The target is an HPt domain-containing protein from an unclassified Limnobacter.

Target sequence: MDLSNLSTEIDLETTLDRLCGDPALLLEILDMFLDEFLSEHDSLVSRVQAGDYAGVASKAHYFKGAAQNLGLERFHPGVKQLEQAAKEGDASSCIHTLDSLHDVARYILALRKSMQAA

Starting minibinder sequence: QESPEDRKLEKRLKILKRLIKAVEKFDDDDDEDDVKFVFELAQFVYHRIIKFLKKHKVSEPAKEQFEEAEKAYERAKEAIEEDQ

Computed backbone of the complex, before any changes:
Amino acid sequence: MDLSNLSTEIDLETTLDRLCGDPALLLEILDMFLDEFLSEHDSLVSRVQAGDYAGVASKAHYFKGAAQNLGLERFHPGVKQLEQAAKEGDASSCIHTLDSLHDVARYILALRKSMQAA
Amino acid sequence: QESPEDRKLEKRLKILKRLIKAVEKFDDDDDEDDVKFVFELAQFVYHRIIKFLKKHKVSEPAKEQFEEAEKAYERAKEAIEEDQ
Repeated sequence: MDLSNLSTEIDLETTLDRLCGDPALLLEILDMFLDEFLSEHDSLVSRVQAGDYAGVASKAHYFKGAAQNLGLERFHPGVKQLEQAAKEGDASSCIHTLDSLHDVARYILALRKSMQAA
Repeated sequence: QESPEDRKLEKRLKILKRLIKAVEKFDDDDDEDDVKFVFELAQFVYHRIIKFLKKHKVSEPAKEQFEEAEKAYERAKEAIEEDQ
């Protein structure tokens, strides 16, 4: 299984090692992660708009752990930034960061779809 | 034969069980942070299963598979917490 298209987004060596060299397991968890984040994006935007920064920070912390463990080298720093912006109650930083995370998640999803089509 | 909900649950339970087995393969020489990271992926998958079960009905055999996986997950969680 060729994961090279993901190497710009995932620290493949470390992540595969943690998963006992199982690329299918990595990809299944990655797909679940992308599905959950993309399904939650609009809700997170709504929480920022409603001033529910504690809810946004809690959810960012949840995604941060999974992103770190999957070795998502762009997504993980972005979700750390979201958590911090939410703790500061900075609505514009939260929205900007959520938009950036949405773009990263959709880019990784596109890489995944191209791997399935090949 | 199986419902789409049963099949989706069974796939997610297989992922969870594989992650728990990966946690169990770590020994005393392995980095504690690596064990924690793999278990946190298992927690992520477990949370997705719980959320799925709140929204969907599954068969009794599928519920029994979940209960088995839940016990394995809870044992792994307790083992990690005992190292505090």

All structures and binding effects described here are computed predictions; none comes from a measurement.

The first trial makes the substitution Phe37→Gly in the binder's second helix, and the binder is predicted to bind more strongly than the starting design. Phe37 lies against the target's Arg18, Gln68 and Asn69, whereas Gly37 hydrogen-bonds to Asn69 through its backbone. A bulky ring may suit this polar patch less well than a close approach by the main chain. This design becomes the reference, the one to improve on.

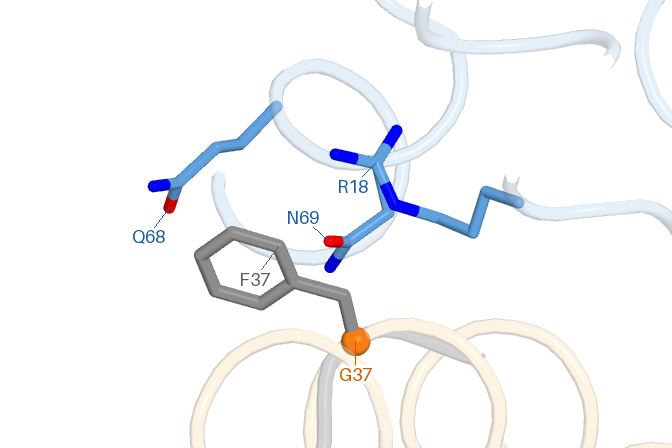
Phe37→Gly beside the target's Arg18, Gln68 and Asn69, with the old side chain gray, the new one orange and target residues blue. In every panel, a dashed line is a polar contact in that particular model; the discussion ignores those that don't recur across predictions.

After Leu19→Ser in the first helix and Leu41→Phe in the second, the binder likely binds far more loosely. The small, polar Ser19 gives up leucine's contact with the target's Ile29. Phe41 keeps Asn69 and trades Ala66 for the target's Leu19, Ile29 and Leu70, while the binder's Arg12 and Glu40 lose their hold on Met32 and Asn69. Lost nonpolar packing, crowding by the ring, or both could be responsible. Neither substitution is kept.

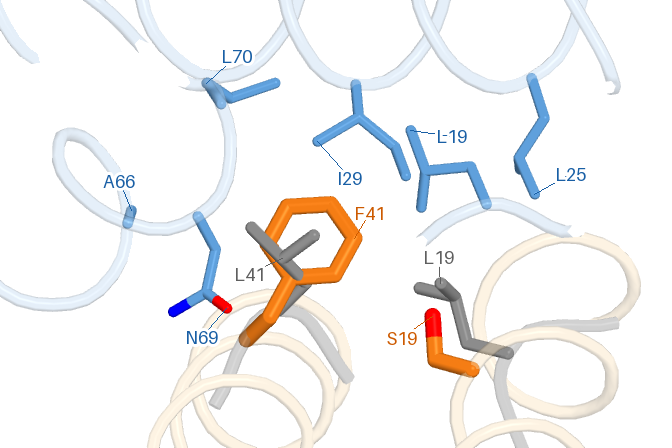
Leu19→Ser and Leu41→Phe with the target's Leu19, Leu25, Ile29, Ala66, Asn69 and Leu70.

Arg12→Met in the first helix, with Lys55→Arg in the second, presumably makes the binder superior to the reference. Met12 rests on the target's Met32 as arginine did, but without bringing a charge to that nonpolar side chain. Neither residue at position 55 touches the target steadily, and the binder's Ile15 and Arg48 lose packing against Leu25 and Glu36. The methionine pairing is a plausible explanation, though the substitutions are not tested apart. Both are carried forward.

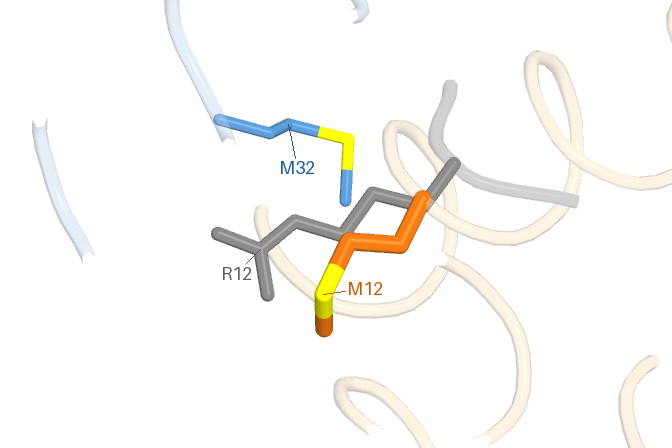
Arg12→Met next to the target's Met32.

The binder bearing Leu41→Ser is predicted to stick to the target much worse than the reference. Here Leu41 sits among the target's Ile29, Ala66, Asn69 and Leu70. Serine reaches only Asn69, to which it hydrogen-bonds. The binder's Val38 also gains a backbone hydrogen bond to Asn69, while its Glu40 loses one. These polar contacts apparently cannot pay for emptying a hydrophobic site, and leucine stays.

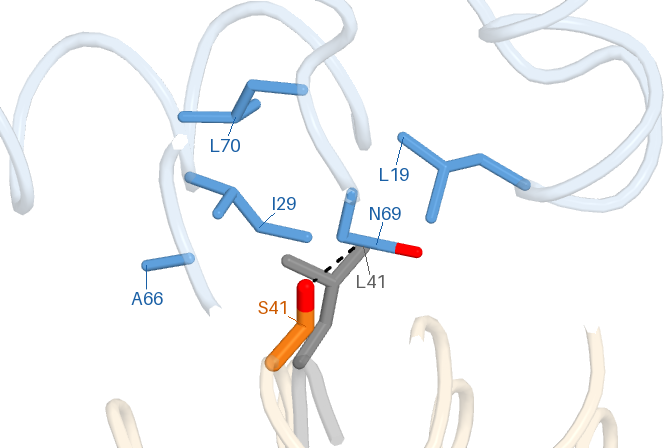
Leu41→Ser among the target's Leu19, Ile29, Ala66, Asn69 and Leu70.

For this binder, Arg18→Lys in the first helix is expected to help binding. Both side chains lie along the target's Leu25, but the salt bridge moves from Asp22, in a target loop, to Glu28, in a helix. Lysine still offers a hydrocarbon stem and a positive tip, and exchanging acidic partners does not obviously explain the gain. Lys18 joins the reference.

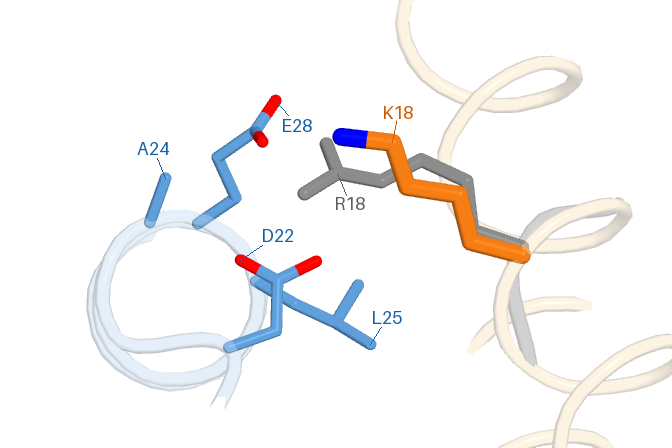
Arg18→Lys with the target's Asp22, Ala24, Leu25 and Glu28.

Introduced into the reference, Lys11→Arg produces essentially no change in predicted binding. Lys11, in the first helix, only grazes the target's Glu28, whereas arginine forms a salt bridge with it. An ion pair exposed to water often gains little, which may be the case here. The reference keeps lysine.

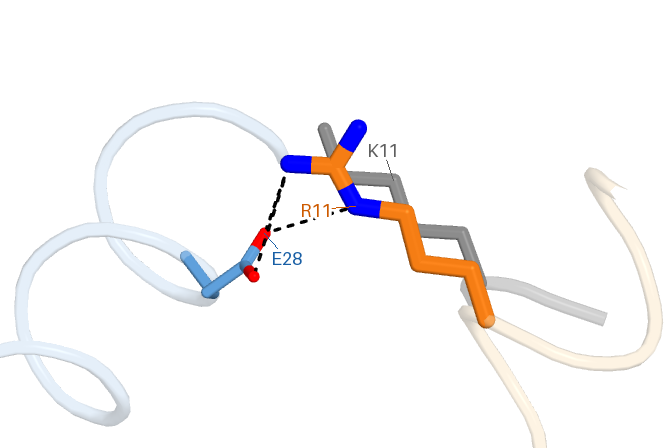
Lys11→Arg beside the target's Glu28.

Following Leu19→Arg and Phe44→His, the binder is predicted to bind far more weakly. In the reference, Leu19 touches the target's Ile29, and Phe44, in the second helix, nestles among Met32, Phe33, Tyr62 and Ala66. The variant cannot be placed reliably on the target, so its contacts are unknown. Both substitutions bring polar groups to largely nonpolar surfaces, and either could be costly. Both are discarded.

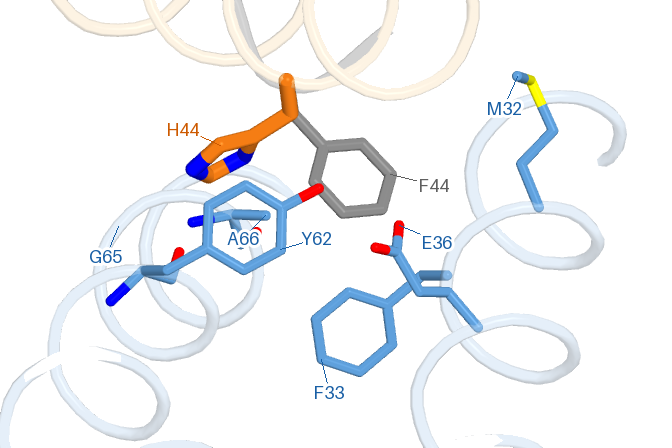
Phe44→His, with the variant laid onto the earlier design's pose, near the target's Met32, Phe33, Glu36, Tyr62, Gly65 and Ala66.

After Lys51→Arg in the second helix, the binder likely binds about as before. Lysine pairs with the target's Glu40; arginine pairs with Glu36 instead and hydrogen-bonds to Tyr62. Both sit near the like charge of the target's Lys59. The binder's Phe44 gains contact with Phe63, but its Arg48 loses a hydrogen bond to the backbone of Met32. The exchanges seem to cancel, and Lys51 remains.

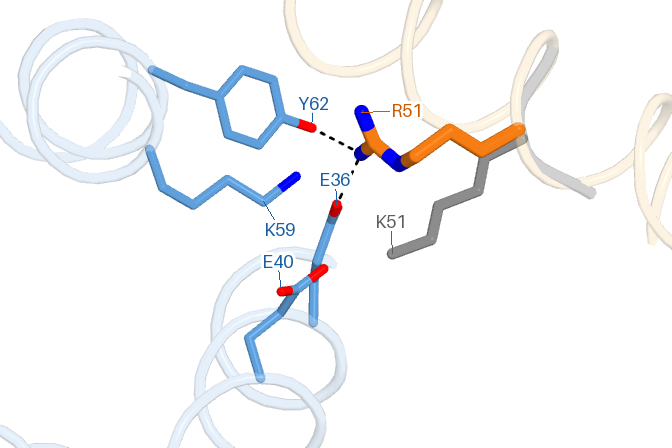
Lys51→Arg with the target's Glu36, Glu40, Lys59 and Tyr62.

Together, Lys18→Asn and Phe44→Trp presumably make the binder far inferior to the reference. Asn18 still touches the target's Leu25 but, being neutral, forfeits the salt bridge to Glu28. Trp44 keeps phenylalanine's partners and adds a hydrogen bond to the target's Tyr62, so its contacts reveal no defect. The missing charge or a strained fit of the larger ring might account for the drop. The reference is unchanged.

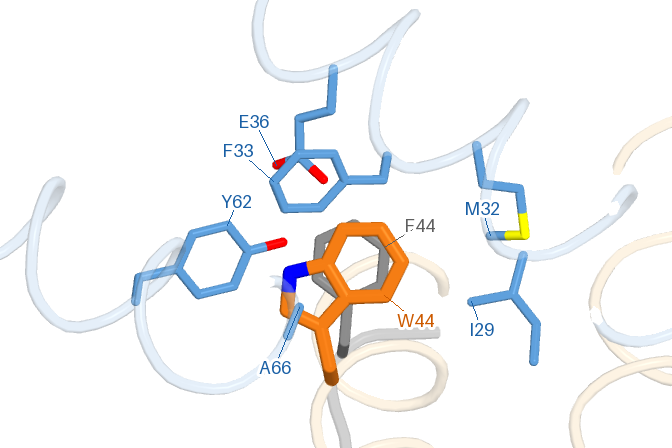
Phe44→Trp among the target's Ile29, Met32, Phe33, Glu36, Tyr62 and Ala66.

The binder bearing Leu41→Arg and Val45→Ala, both in the second helix, is expected to stick much worse than the reference. Arg41 stays against the target's Ala66 and Asn69 but leaves Ile29, and Ala45 scarcely reaches the Met32 that valine covered. The binder's Met12 and Phe44 also lose Met32 and Phe33, respectively, and new contacts with Cys20, Arg18 and Glu36 evidently do not compensate. The pattern suggests a disrupted hydrophobic center, though the blame cannot be divided. Neither is retained.

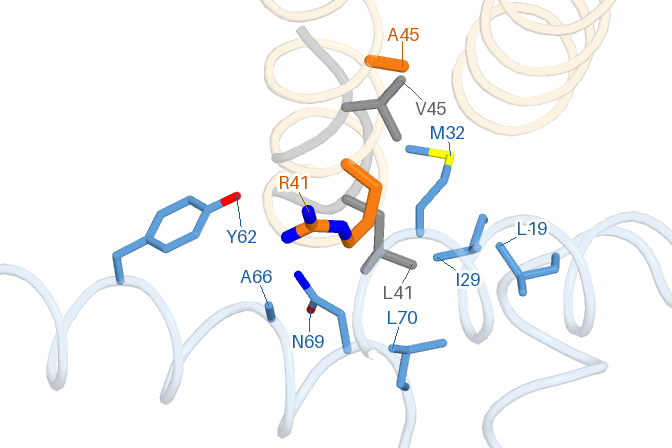
Leu41→Arg and Val45→Ala with the target's Leu19, Ile29, Met32, Tyr62, Ala66, Asn69 and Leu70.

Leu19→Phe is predicted to hinder binding severely. The ring keeps the contact with the target's Ile29 and extends to the target's Leu19 and Leu25, but the binder's Ile15 and Val45 both come off Met32. The extra bulk may wedge the surfaces apart, so touching more residues locally need not mean a better fit. Leucine stays.

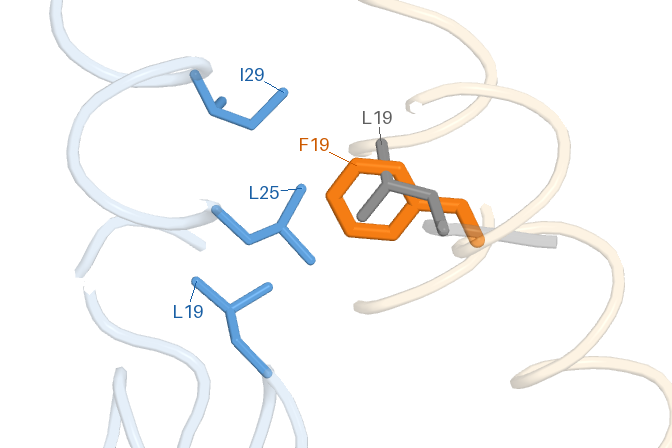
Leu19→Phe against the target's Leu19, Leu25 and Ile29.

Introduced into the reference, Ile15→Ala in the first helix and Arg48→Glu in the second produce a gain in predicted binding. Ile15 leans on the target's Glu28 and Met32, which alanine only brushes. Arg48 forms salt bridges with Asp35 and Glu36, and both packs against Met32 and hydrogen-bonds to its backbone. Glu48 instead hydrogen-bonds to Tyr62 and lies against Glu36, despite their like charges.

The binder's other residues adjust: Arg55 now pairs with the target's Glu36, Val45 reaches Ile29 and Lys11 settles against Glu28, while Lys51 lets go of the target's Glu40. This rearrangement may outweigh the lost salt bridges, but neither substitution can be credited alone. Both enter the reference.

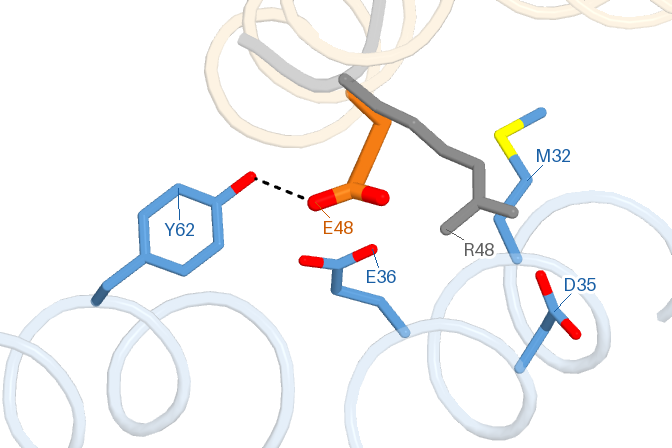
Arg48→Glu with the target's Met32, Asp35, Glu36 and Tyr62.

Following Lys11→Arg and Glu40→Ala, the binder is predicted to bind about as strongly as before. Lys11 by now forms a salt bridge with the target's Glu28, and arginine simply reproduces it. Ala40, in the second helix, cannot make glutamate's hydrogen bond to the target's Asn69, which suggests that this bond contributes little. Neither substitution is adopted.

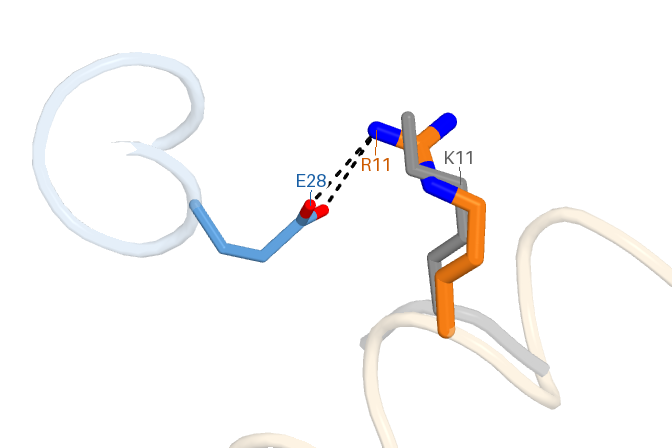
Lys11→Arg next to the target's Glu28.

After Asp34→Gln in the second helix, the binder likely binds much as the reference does. Asp34 has no stable partner on the target at this stage, while the longer, neutral glutamine hydrogen-bonds to the target's Asp17. That bond probably just replaces bonds to water, and Asp34 is kept.

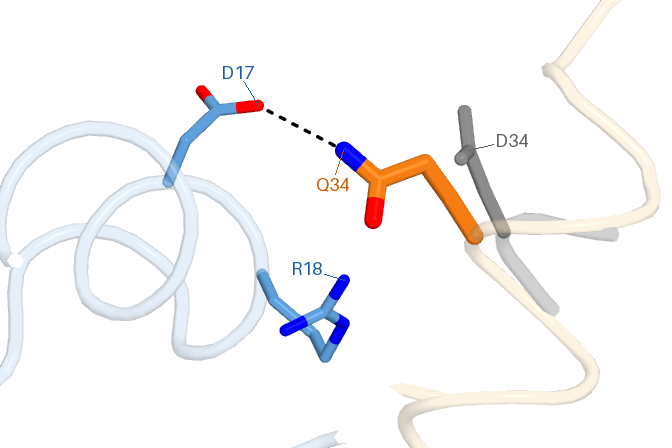
Asp34→Gln near the target's Asp17 and Arg18.

Glu40→Asp presumably leaves the binder on par with the reference. The shorter acid loses the hydrogen bond to the target's Asn69 and makes only glancing contact. As with alanine here, the bond appears dispensable. The reference retains Glu40.

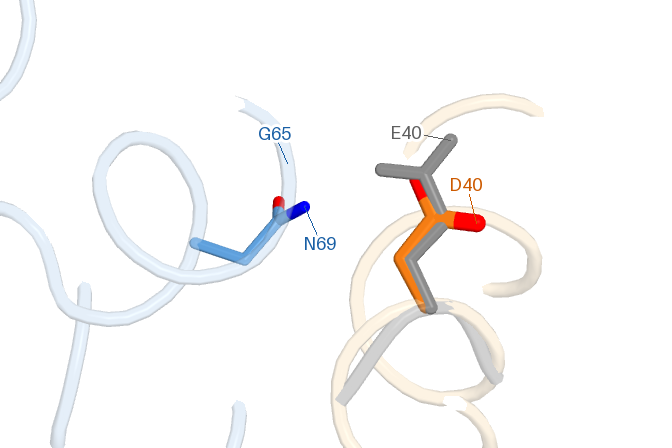
Glu40→Asp beside the target's Gly65 and Asn69.

The binder bearing Glu48→Asp is predicted to stick worse than the reference. Aspartate touches the target's Met32 and remains near the negative Glu36, but no longer hydrogen-bonds to Tyr62. The binder's Arg55 loses its salt bridge to Glu36, although Lys51 regains the target's Glu40 and Phe44 picks up Phe63. The shorter acid seems to keep the repulsion without the interactions that offset it, so Glu48 stays.

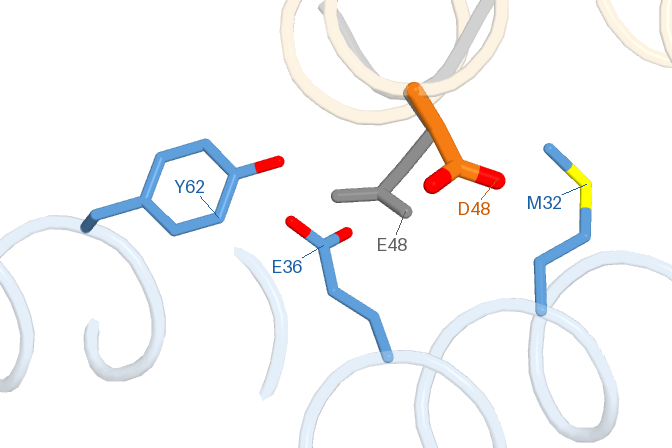
Glu48→Asp with the target's Met32, Glu36 and Tyr62.

The best design overall carries Arg12→Met, Ile15→Ala, Arg18→Lys, Phe37→Gly, Arg48→Glu and Lys55→Arg. It is predicted to bind far better than the starting design, with a confidently modelled interface.

Final sequence: QESPEDRKLEKMLKALKKLIKAVEKFDDDDDEDDVKGVFELAQFVYHEIIKFLKRHKVSEPAKEQFEEAEKAYERAKEAIEEDQ

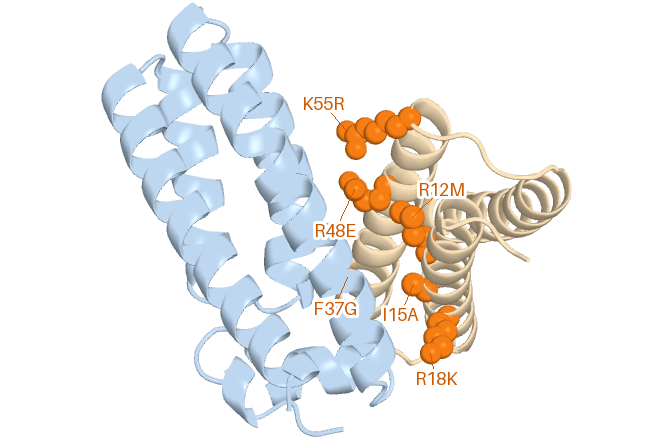
The whole final complex, with the target pale blue, the binder pale orange and side chains that differ from the start as orange spheres.

The predictions favor a closely fitted hydrophobic center. The binder's Leu19 covers the target's Leu25 and Ile29, Leu41 sits against Ile29, Ala66 and Asn69, and Phe44 lies among Ile29, Met32, Phe33, Tyr62 and Ala66, with Met12 and Val45 also covering Met32. The clearest evidence is for leucine at binder positions 19 and 41, where enlarging the first or making the second small and polar is enough for a large predicted loss. Phenylalanine looks the safest choice at 44, although its replacements are only tested alongside other substitutions.

Around that center, the predictions favor glycine over phenylalanine at binder position 37, and lysine at 18, which reaches the target's Glu28 or, in the final model, Asp22. They prefer glutamate to aspartate at 48, where it reaches Tyr62 while the binder's Lys51 and Arg55 pair with Glu36. Position 15 can be small, at least alongside Glu48, and positions 11, 34, 40 and 51 tolerate the substitutions tried. What the predictions argue against is adding bulk or polarity to the hydrophobic center, or counting on one more hydrogen bond or salt bridge at the edge to tighten binding.